Mutations in a nanobody against a UPF0033 domain-containing protein

The starting design was a nanobody modelled with all three CDRs against the strands and adjoining loops of a UPF0033 domain-containing protein from Betaproteobacteria. All structures and all gains or losses in binding described here were computed, not measured.

Target: MSEPHSDETLDVIGLNCPMPILRAKKALAAMEAGKILKVLATDKNAPDDFAAFCRQTGHQLLQVHNGEDGVMQMWVKHR

Starting nanobody: QVQLVESGGGLVQPGGSLRLSCVASGFTSDYVLDNWFRQAPGKEREFVAGVYRKRDAPYYADSVKGRFTVSRDDAKNTVYLQMNSLKPEDTGVYYCKRDGNRTSGNLWGQGTQVTVSS

Here is the predicted structure of the unmutated complex.
Amino acid sequence: MSEPHSDETLDVIGLNCPMPILRAKKALAAMEAGKILKVLATDKNAPDDFAAFCRQTGHQLLQVHNGEDGVMQMWVKHR
Amino acid sequence: QVQLVESGGGLVQPGGSLRLSCVASGFTSDYVLDNWFRQAPGKEREFVAGVYRKRDAPYYADSVKGRFTVSRDDAKNTVYLQMNSLKPEDTGVYYCKRDGNRTSGNLWGQGTQVTVSS
């Protein structure tokens, strides 16, 4: 359906735990509140890891899209 | 500077076909994803299709799956959208978008009009 707006895209395709979270944390730390990071990942744990990360940090996991090609797209809004 | 230019839009009858092109001019060394979006009058812009730089497996919105094909020609720095079996609901302005990694930024084309009508 509609894709959320995003301000930056983070490519973590091919990276496994903990690298997607570590890279997203670094990216979000450099972004202003309310900005949205689109994350491209292939680690099957990424959706659960990002849900937990957002709960812990107060960021908002707006949407997760699981692609048939094994690439997951996640939109994270900086608190 | 990198610039995206769409072409190939036009007026076509239902059941017809069109092929859109998106040429990226300039230097484009750090991009991760090429996309097509569309926007009908009075509606939000919606995702149509995409292809990752690191993967040769395109993905599609449900509404166009099986009818549209996205492809990439790296030698020409061009992304295509082949649209078959066109329907009136496919009418809109089609935009290409290139996602850069992190702060490399996102680029949008200016759009090309597609009209499907009798």

With each chain numbered sequentially, the binder's CDR3 ran along the target strand from E8 to D11 and reached the helix at A27. V32 in CDR1 rested on the same strand. CDR2 covered target I13, L40, V71 and Q73, and its K54 formed a salt bridge with target D11.

The first mutant combined R55->K in CDR2 with D99->E in CDR3. R55 had rested on target V71, while D99 had hydrogen-bonded to target T9 and paired with K38. The binder's predicted grip loosened, and the starting design remained the running best. No reliable pose emerged, so although both mutations preserved charge, the loss could not be assigned to either.

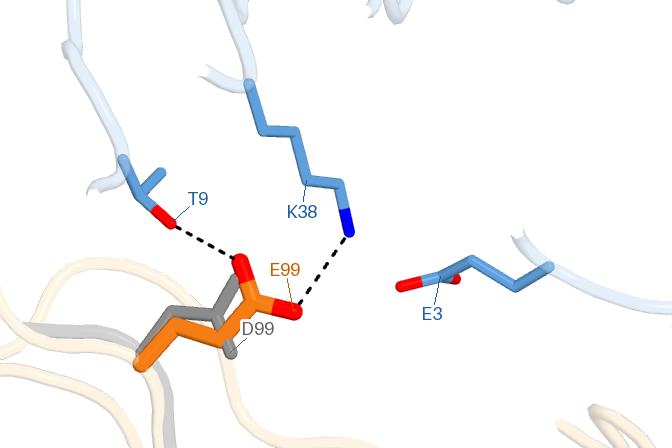
D99->E near target E3, T9 and K38, with the old side chain gray, the new one orange and target residues blue. Here and below, any dashes link polar atoms that lie close in one sampled model; the text follows the consensus of the predictions, so the two can differ.

Next came V32->Y with R102->P. V32 had touched target T9, D11 and L40. R102, in CDR3, had formed a salt bridge with target E8, lain against L10 and A27, and made a backbone hydrogen bond with T9. According to the prediction, this mutant bound far worse than the running best. Its placement was uncertain, but proline has no backbone NH to donate to a strand, and tyrosine may have been too bulky.

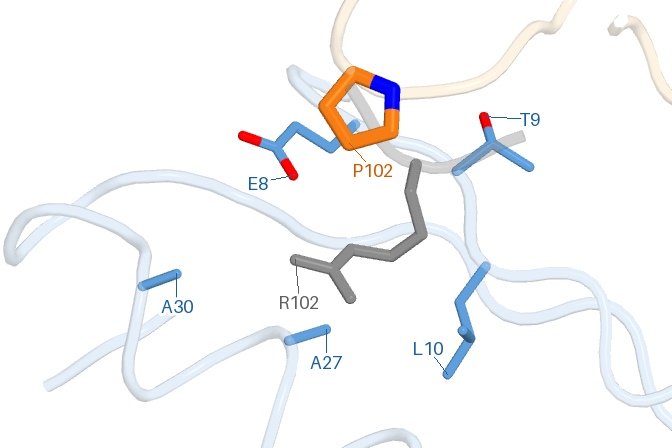
R102->P beside target E8, T9, L10, A27 and A30.

V32->G on its own removed the side chain that met target T9, D11 and L40. Predicted affinity turned out much lower, and the binder could not be placed with confidence. The small branched valine probably supplied packing and loop stiffness that glycine could not.

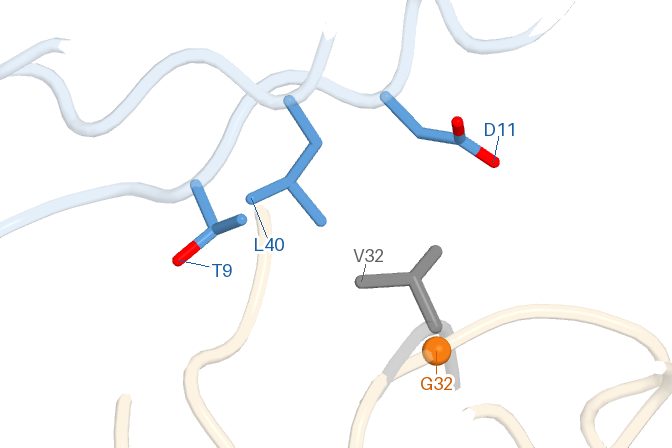
V32->G laid onto the earlier design's pose, with target T9, D11 and L40.

The binder was then altered by R55->G, at the CDR2 residue lying on target V71. Its modelled grip was greatly loosened, leaving no dependable pose. Arginine's long aliphatic stem may have mattered as a cover for the valine, or glycine may have made the loop too flexible.

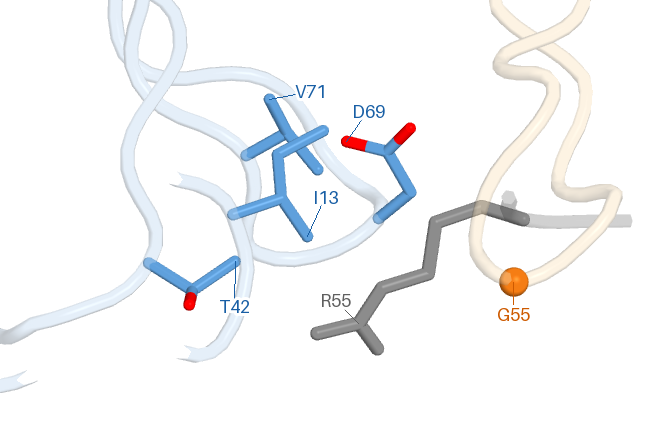
R55->G near target I13, T42, D69 and V71.

R102->F and N106->H were tried together in CDR3. R102 had reached target E8, T9, L10 and A27, whereas N106 only grazed S6, D7 and T9. This mutant was predicted to bind better and became the running best. F102 kept the backbone bond to target T9 and packed against E8, L10, A27, M31 and L37. H106 settled on target S6, D7 and E8 and hydrogen-bonded to T9. Covering a largely nonpolar patch and adding contact along the strand plausibly outweighed the lost salt bridges to target E8 and K38, though neither mutation could be credited alone.

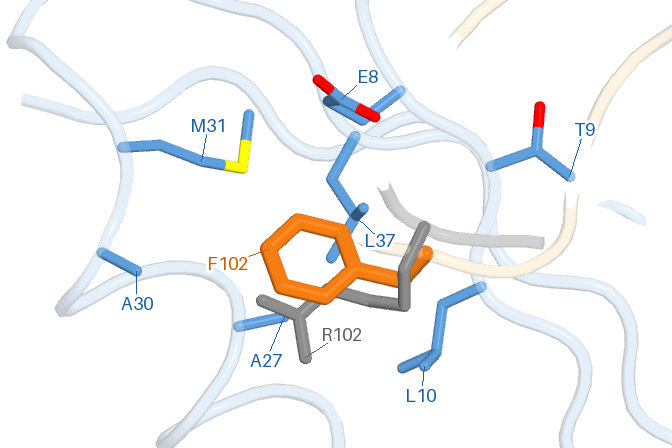
R102->F among target E8, T9, L10, A27, A30, M31 and L37.

On that background, Y59->R was paired with G105->A. Y59, in CDR2, had packed against and hydrogen-bonded to target Q73, while G105 in CDR3 had just brushed E8. Computed affinity was much lower. R59 turned to target E3 for a salt bridge and leaned on target H65, and A105 made no lasting contact. Binder D99 regained target K38, but H106 lost its hold on target S6 and T9. The added salt bridges apparently could not replace the lost hydrogen bonds.

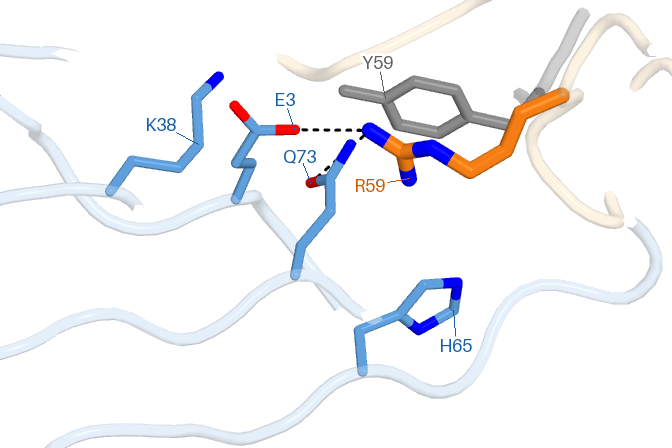
Y59->R with target E3, K38, H65 and Q73.

L33->M changed a CDR1 residue that had scarcely reached target K38. The predicted grip loosened. M33 only skimmed target K38 and L40, while binder D99 recovered its salt bridge and F102 slipped off target L10. These small shifts did not clearly explain the decline.

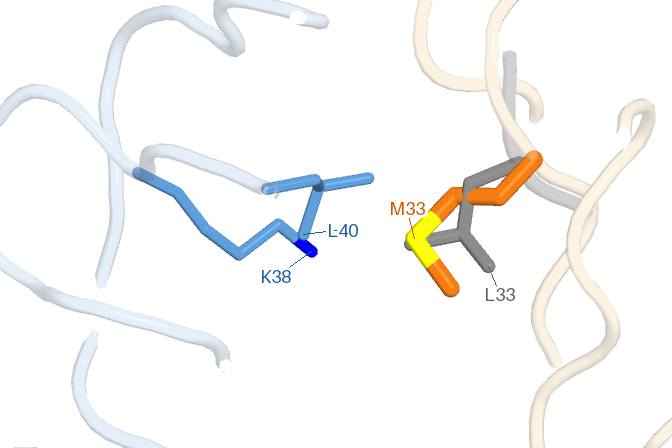
L33->M beside target K38 and L40.

The next mutant carried F102->Y and the reversion H106->N. F102 had occupied the patch around target A27, M31 and L37, and H106 had engaged S6 through T9. By the prediction, it bound worse than the running best. Y102 kept the backbone bond and still met target L10 and A27, but lost E8, M31 and L37, while N106 again made only glancing contact. A hydroxyl may suit this nonpolar patch poorly, although losing the histidine could also account for the result.

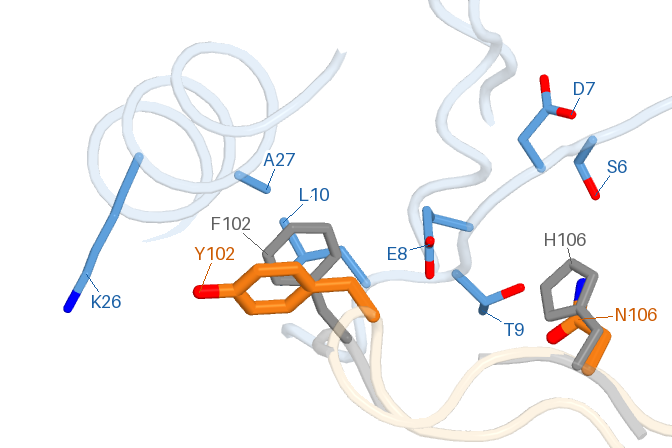
F102->Y and H106->N with target S6 through L10, K26 and A27.

V32->L was combined with Y52->P. In the running best, V32 touched target D11, and Y52 in CDR2 lay across L40 and V71 while hydrogen-bonding to Q73. Predicted affinity fell sharply, with no trustworthy pose. Proline removed both the ring and its hydroxyl and may have distorted CDR2, while leucine may have crowded the valine's site.

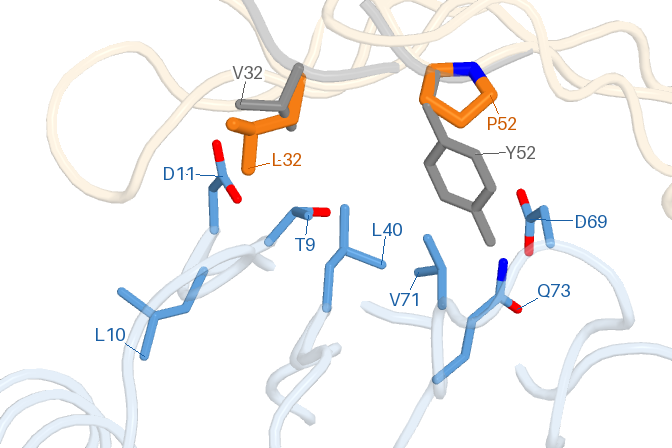
Y52->P and V32->L laid onto the earlier design's pose, near target D11, L40, V71 and Q73.

CDR2 was altered by A57->G and Y59->V, where A57 had touched target D69 and Y59 had bonded to Q73. The computed grip was much weaker, and the binder's position was unresolved. Valine could not supply the tyrosine's hydrogen bond and glycine offered no side chain for packing, so either might have contributed.

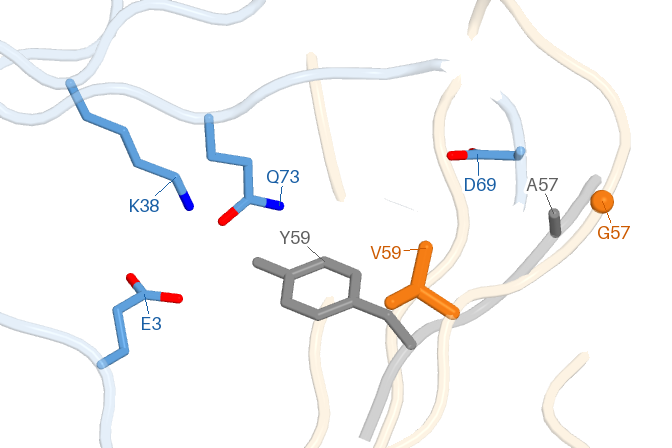
Y59->V and A57->G near target E3, K38, D69 and Q73.

Y52->W came with G105->L, enlarging both the ring over target L40, V71 and Q73 and the glycine beside E8. The prediction put this mutant's binding far below that of the running best. No convincing pose was found. One or both sites may have lacked room, and tryptophan also gave up the hydroxyl that served target Q73.

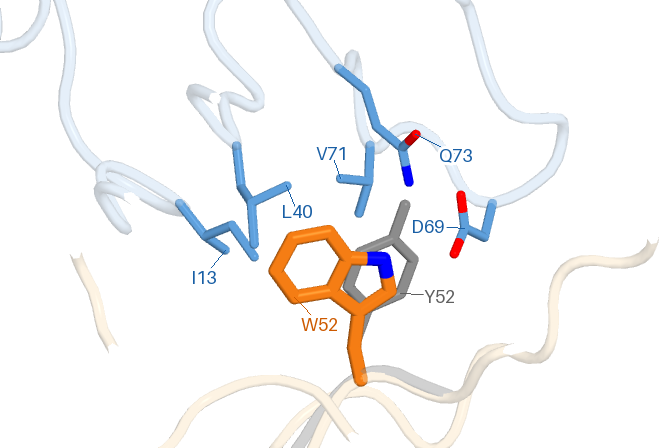
Y52->W laid onto the earlier design's pose, with target I13, L40, D69, V71 and Q73.

T103->G removed a CDR3 side chain that had made only faint contact with target E8. Predicted affinity turned out higher, and this mutant became the running best. G103 hydrogen-bonded to target E8 through its backbone, although binder F102 lost contact with target L10. Glycine probably let the loop approach more closely or bend in a way that threonine resisted.

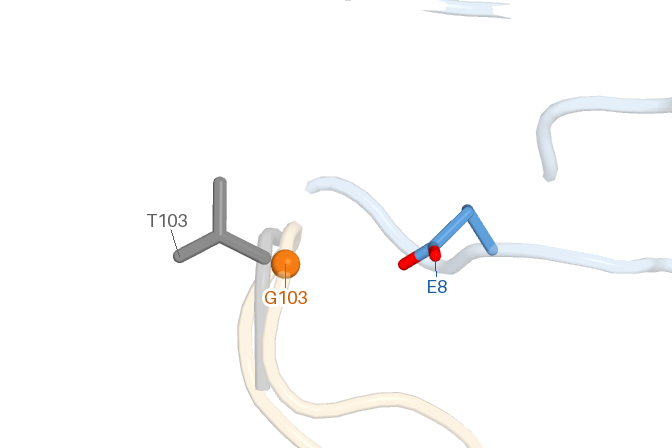
T103->G beside target E8.

The binder next received L33->F and Y52->F. L33 had been at the fringe of target K38, and Y52 had contacted L40, V71 and Q73. Its predicted grip was greatly weakened, and no pose was well supported. F52 kept the ring but could not hydrogen-bond to target Q73, which suggested a role for the hydroxyl, though added bulk at position 33 was an equally possible cause.

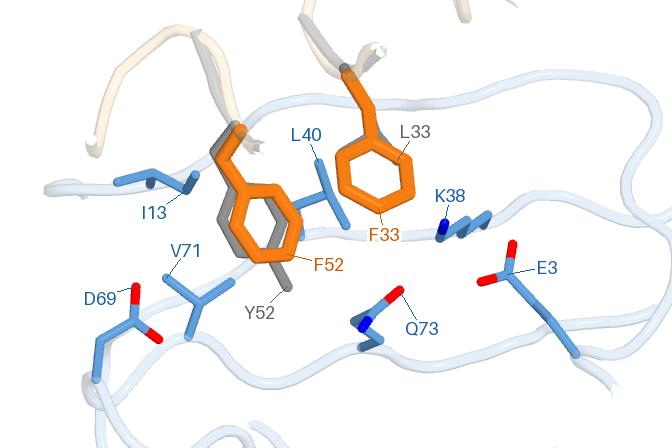
Y52->F and L33->F near target K38, L40, V71 and Q73.

L33->A and R55->L replaced the leucine near target K38 and the arginine on V71. This mutant was predicted to bind far worse than the running best. A33 made no steady contact, and L55 packed against target I13 instead of V71. Binder D99 also came away from target T9, and Y59 lost its packing on target Q73. A nonpolar residue at 55 thus seemed insufficient, unless the smaller residue at 33 had unsettled the interface.

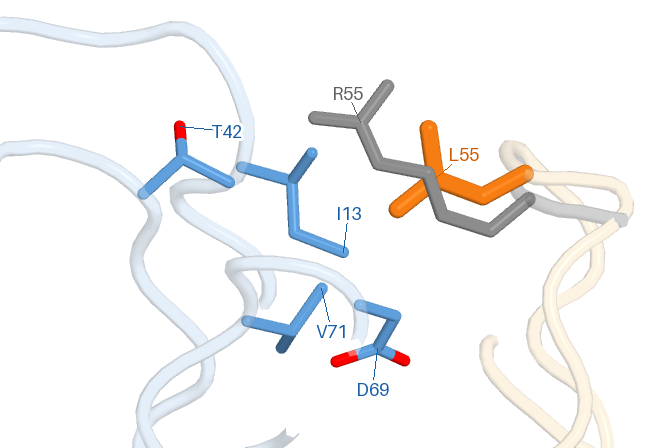
R55->L with target I13, T42, D69 and V71.

Y59->R was then tested alone, replacing the tyrosine bonded to target Q73. Computed affinity was lower. R59 formed a salt bridge with target E3 and still touched Q73, but without the hydrogen bond. Binder D99 paired with target K38, which also came close to the like-charged binder K97. The tyrosine's bond appeared to be worth more than the new charge pairs.

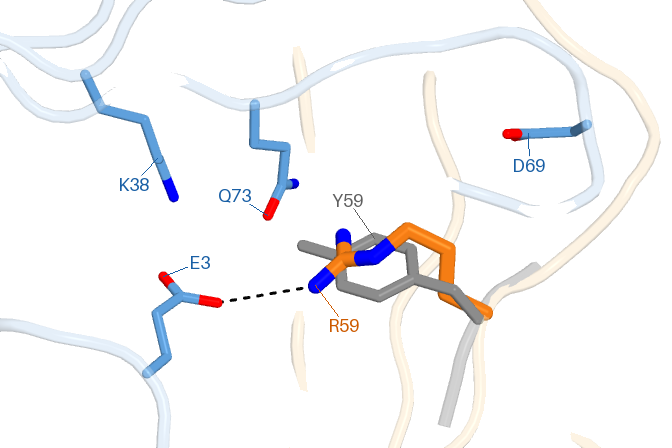
Y59->R with target E3, K38, D69 and Q73.

D99->Y and F102->M changed CDR3 together. D99 had hydrogen-bonded to target T9, and F102 had made its backbone bond there while packing on E8, A27, A30, M31 and L37. The modelled grip loosened greatly. The binder adopted a different pose, with Y99 on target V71 and M102 against L15, its backbone now bonded to I13. Changing both residues had probably removed what held CDR3 in register along the strand.

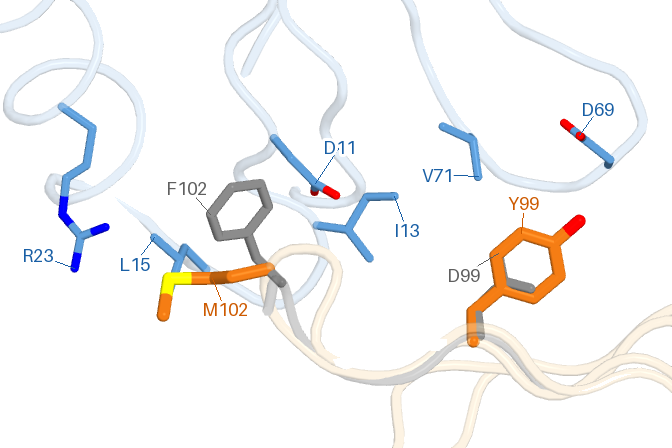
F102->M and D99->Y, with the old binder laid onto the new pose, near target I13, L15 and V71.

G103->H and G105->M put large side chains on the glycines next to target E8, of which G103 had bonded to it through the backbone. According to the prediction, the mutant bound far worse than the running best. It had no reliable pose, but the result fitted the idea that this turn needed glycine's small size or flexibility.

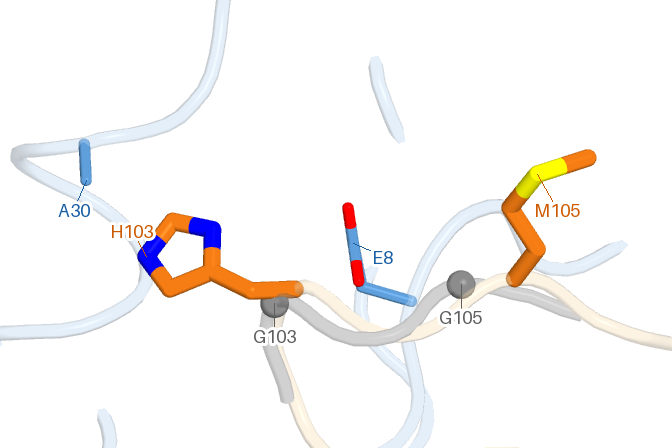
G103->H and G105->M near target E8 and A30.

S104->G was paired with H106->P. S104 had lightly touched target E8, while H106 had packed on S6, D7 and E8 and hydrogen-bonded to T9. Predicted affinity turned out much lower. G104 remained marginal, and P106 merely grazed target D7. Binder N101 gained a bond to the backbone of target D11, but D99 lost its bond to T9. Losing the histidine and its contacts was the likelier cause, though the mutations were not separated.

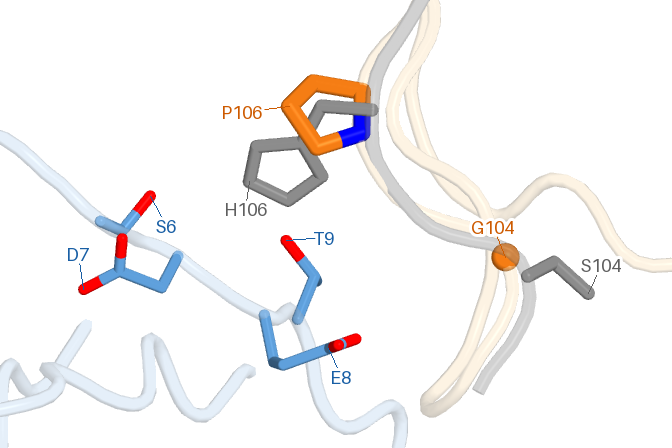
H106->P and S104->G along target S6, D7, E8 and T9.

The binder was also altered by D30->N and D99->E. D30, in CDR1, had no regular contact with the target, and D99 had packed against and hydrogen-bonded to target T9. The predicted grip tightened, making this the running best. N30 stayed clear of the target. E99 kept the bond to target T9 and formed a salt bridge with K38, despite lying near the like-charged E3, and binder N101 bonded to the backbone of target D11. Glutamate's extra reach plausibly helped, though D30->N may have contributed. The earlier loss with D99->E might therefore have reflected R55->K or the different CDR3 around it.

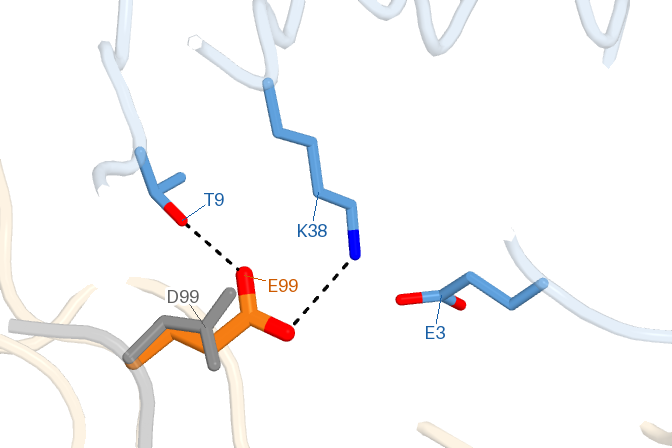
D99->E with target E3, T9 and K38.

That mutant was the best overall, carrying D30->N, D99->E, R102->F, T103->G and N106->H. Its modelled interface was confident, and it was predicted to bind far better than the starting design.

Final nanobody: QVQLVESGGGLVQPGGSLRLSCVASGFTSNYVLDNWFRQAPGKEREFVAGVYRKRDAPYYADSVKGRFTVSRDDAKNTVYLQMNSLKPEDTGVYYCKREGNFGSGHLWGQGTQVTVSS

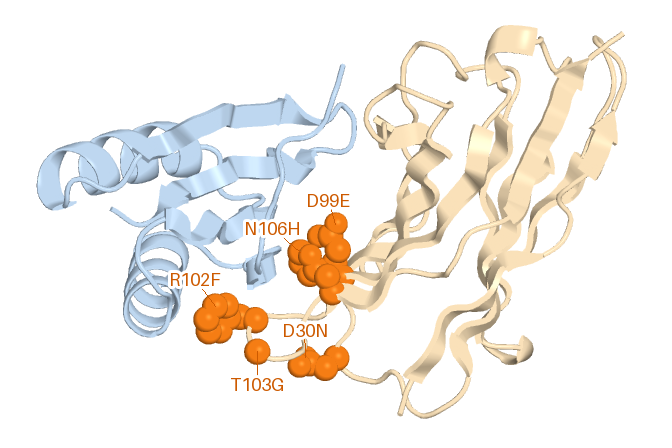
The final complex, with the target pale blue, the binder pale orange and side chains that differ from the start as orange spheres.

For this target, the predictions favored a CDR3 held closely along the strand from E8 to D11. On the binder, that meant an acidic residue at 99 reaching target T9 and K38, a nonpolar ring at 102 against target A27, A30, M31 and L37, glycine at 103 beside target E8, and histidine at 106 bonding to target T9. Only the glycine's benefit was shown in isolation. They also favored keeping the compact V32 on the target strand, R55 on target V71, and tyrosines at 52 and 59 bonding to target Q73, with Y52 covering L40 and V71. Binder K54, paired with target D11, was retained but never tested.

The predictions argued against glycine at binder positions 32 and 55, and against trading Y59 for a salt bridge. With less certainty, because most came in pairs, they disfavored replacing L33 or Y52, adding side chains at 103 or 105, and placing proline in the contacting loops.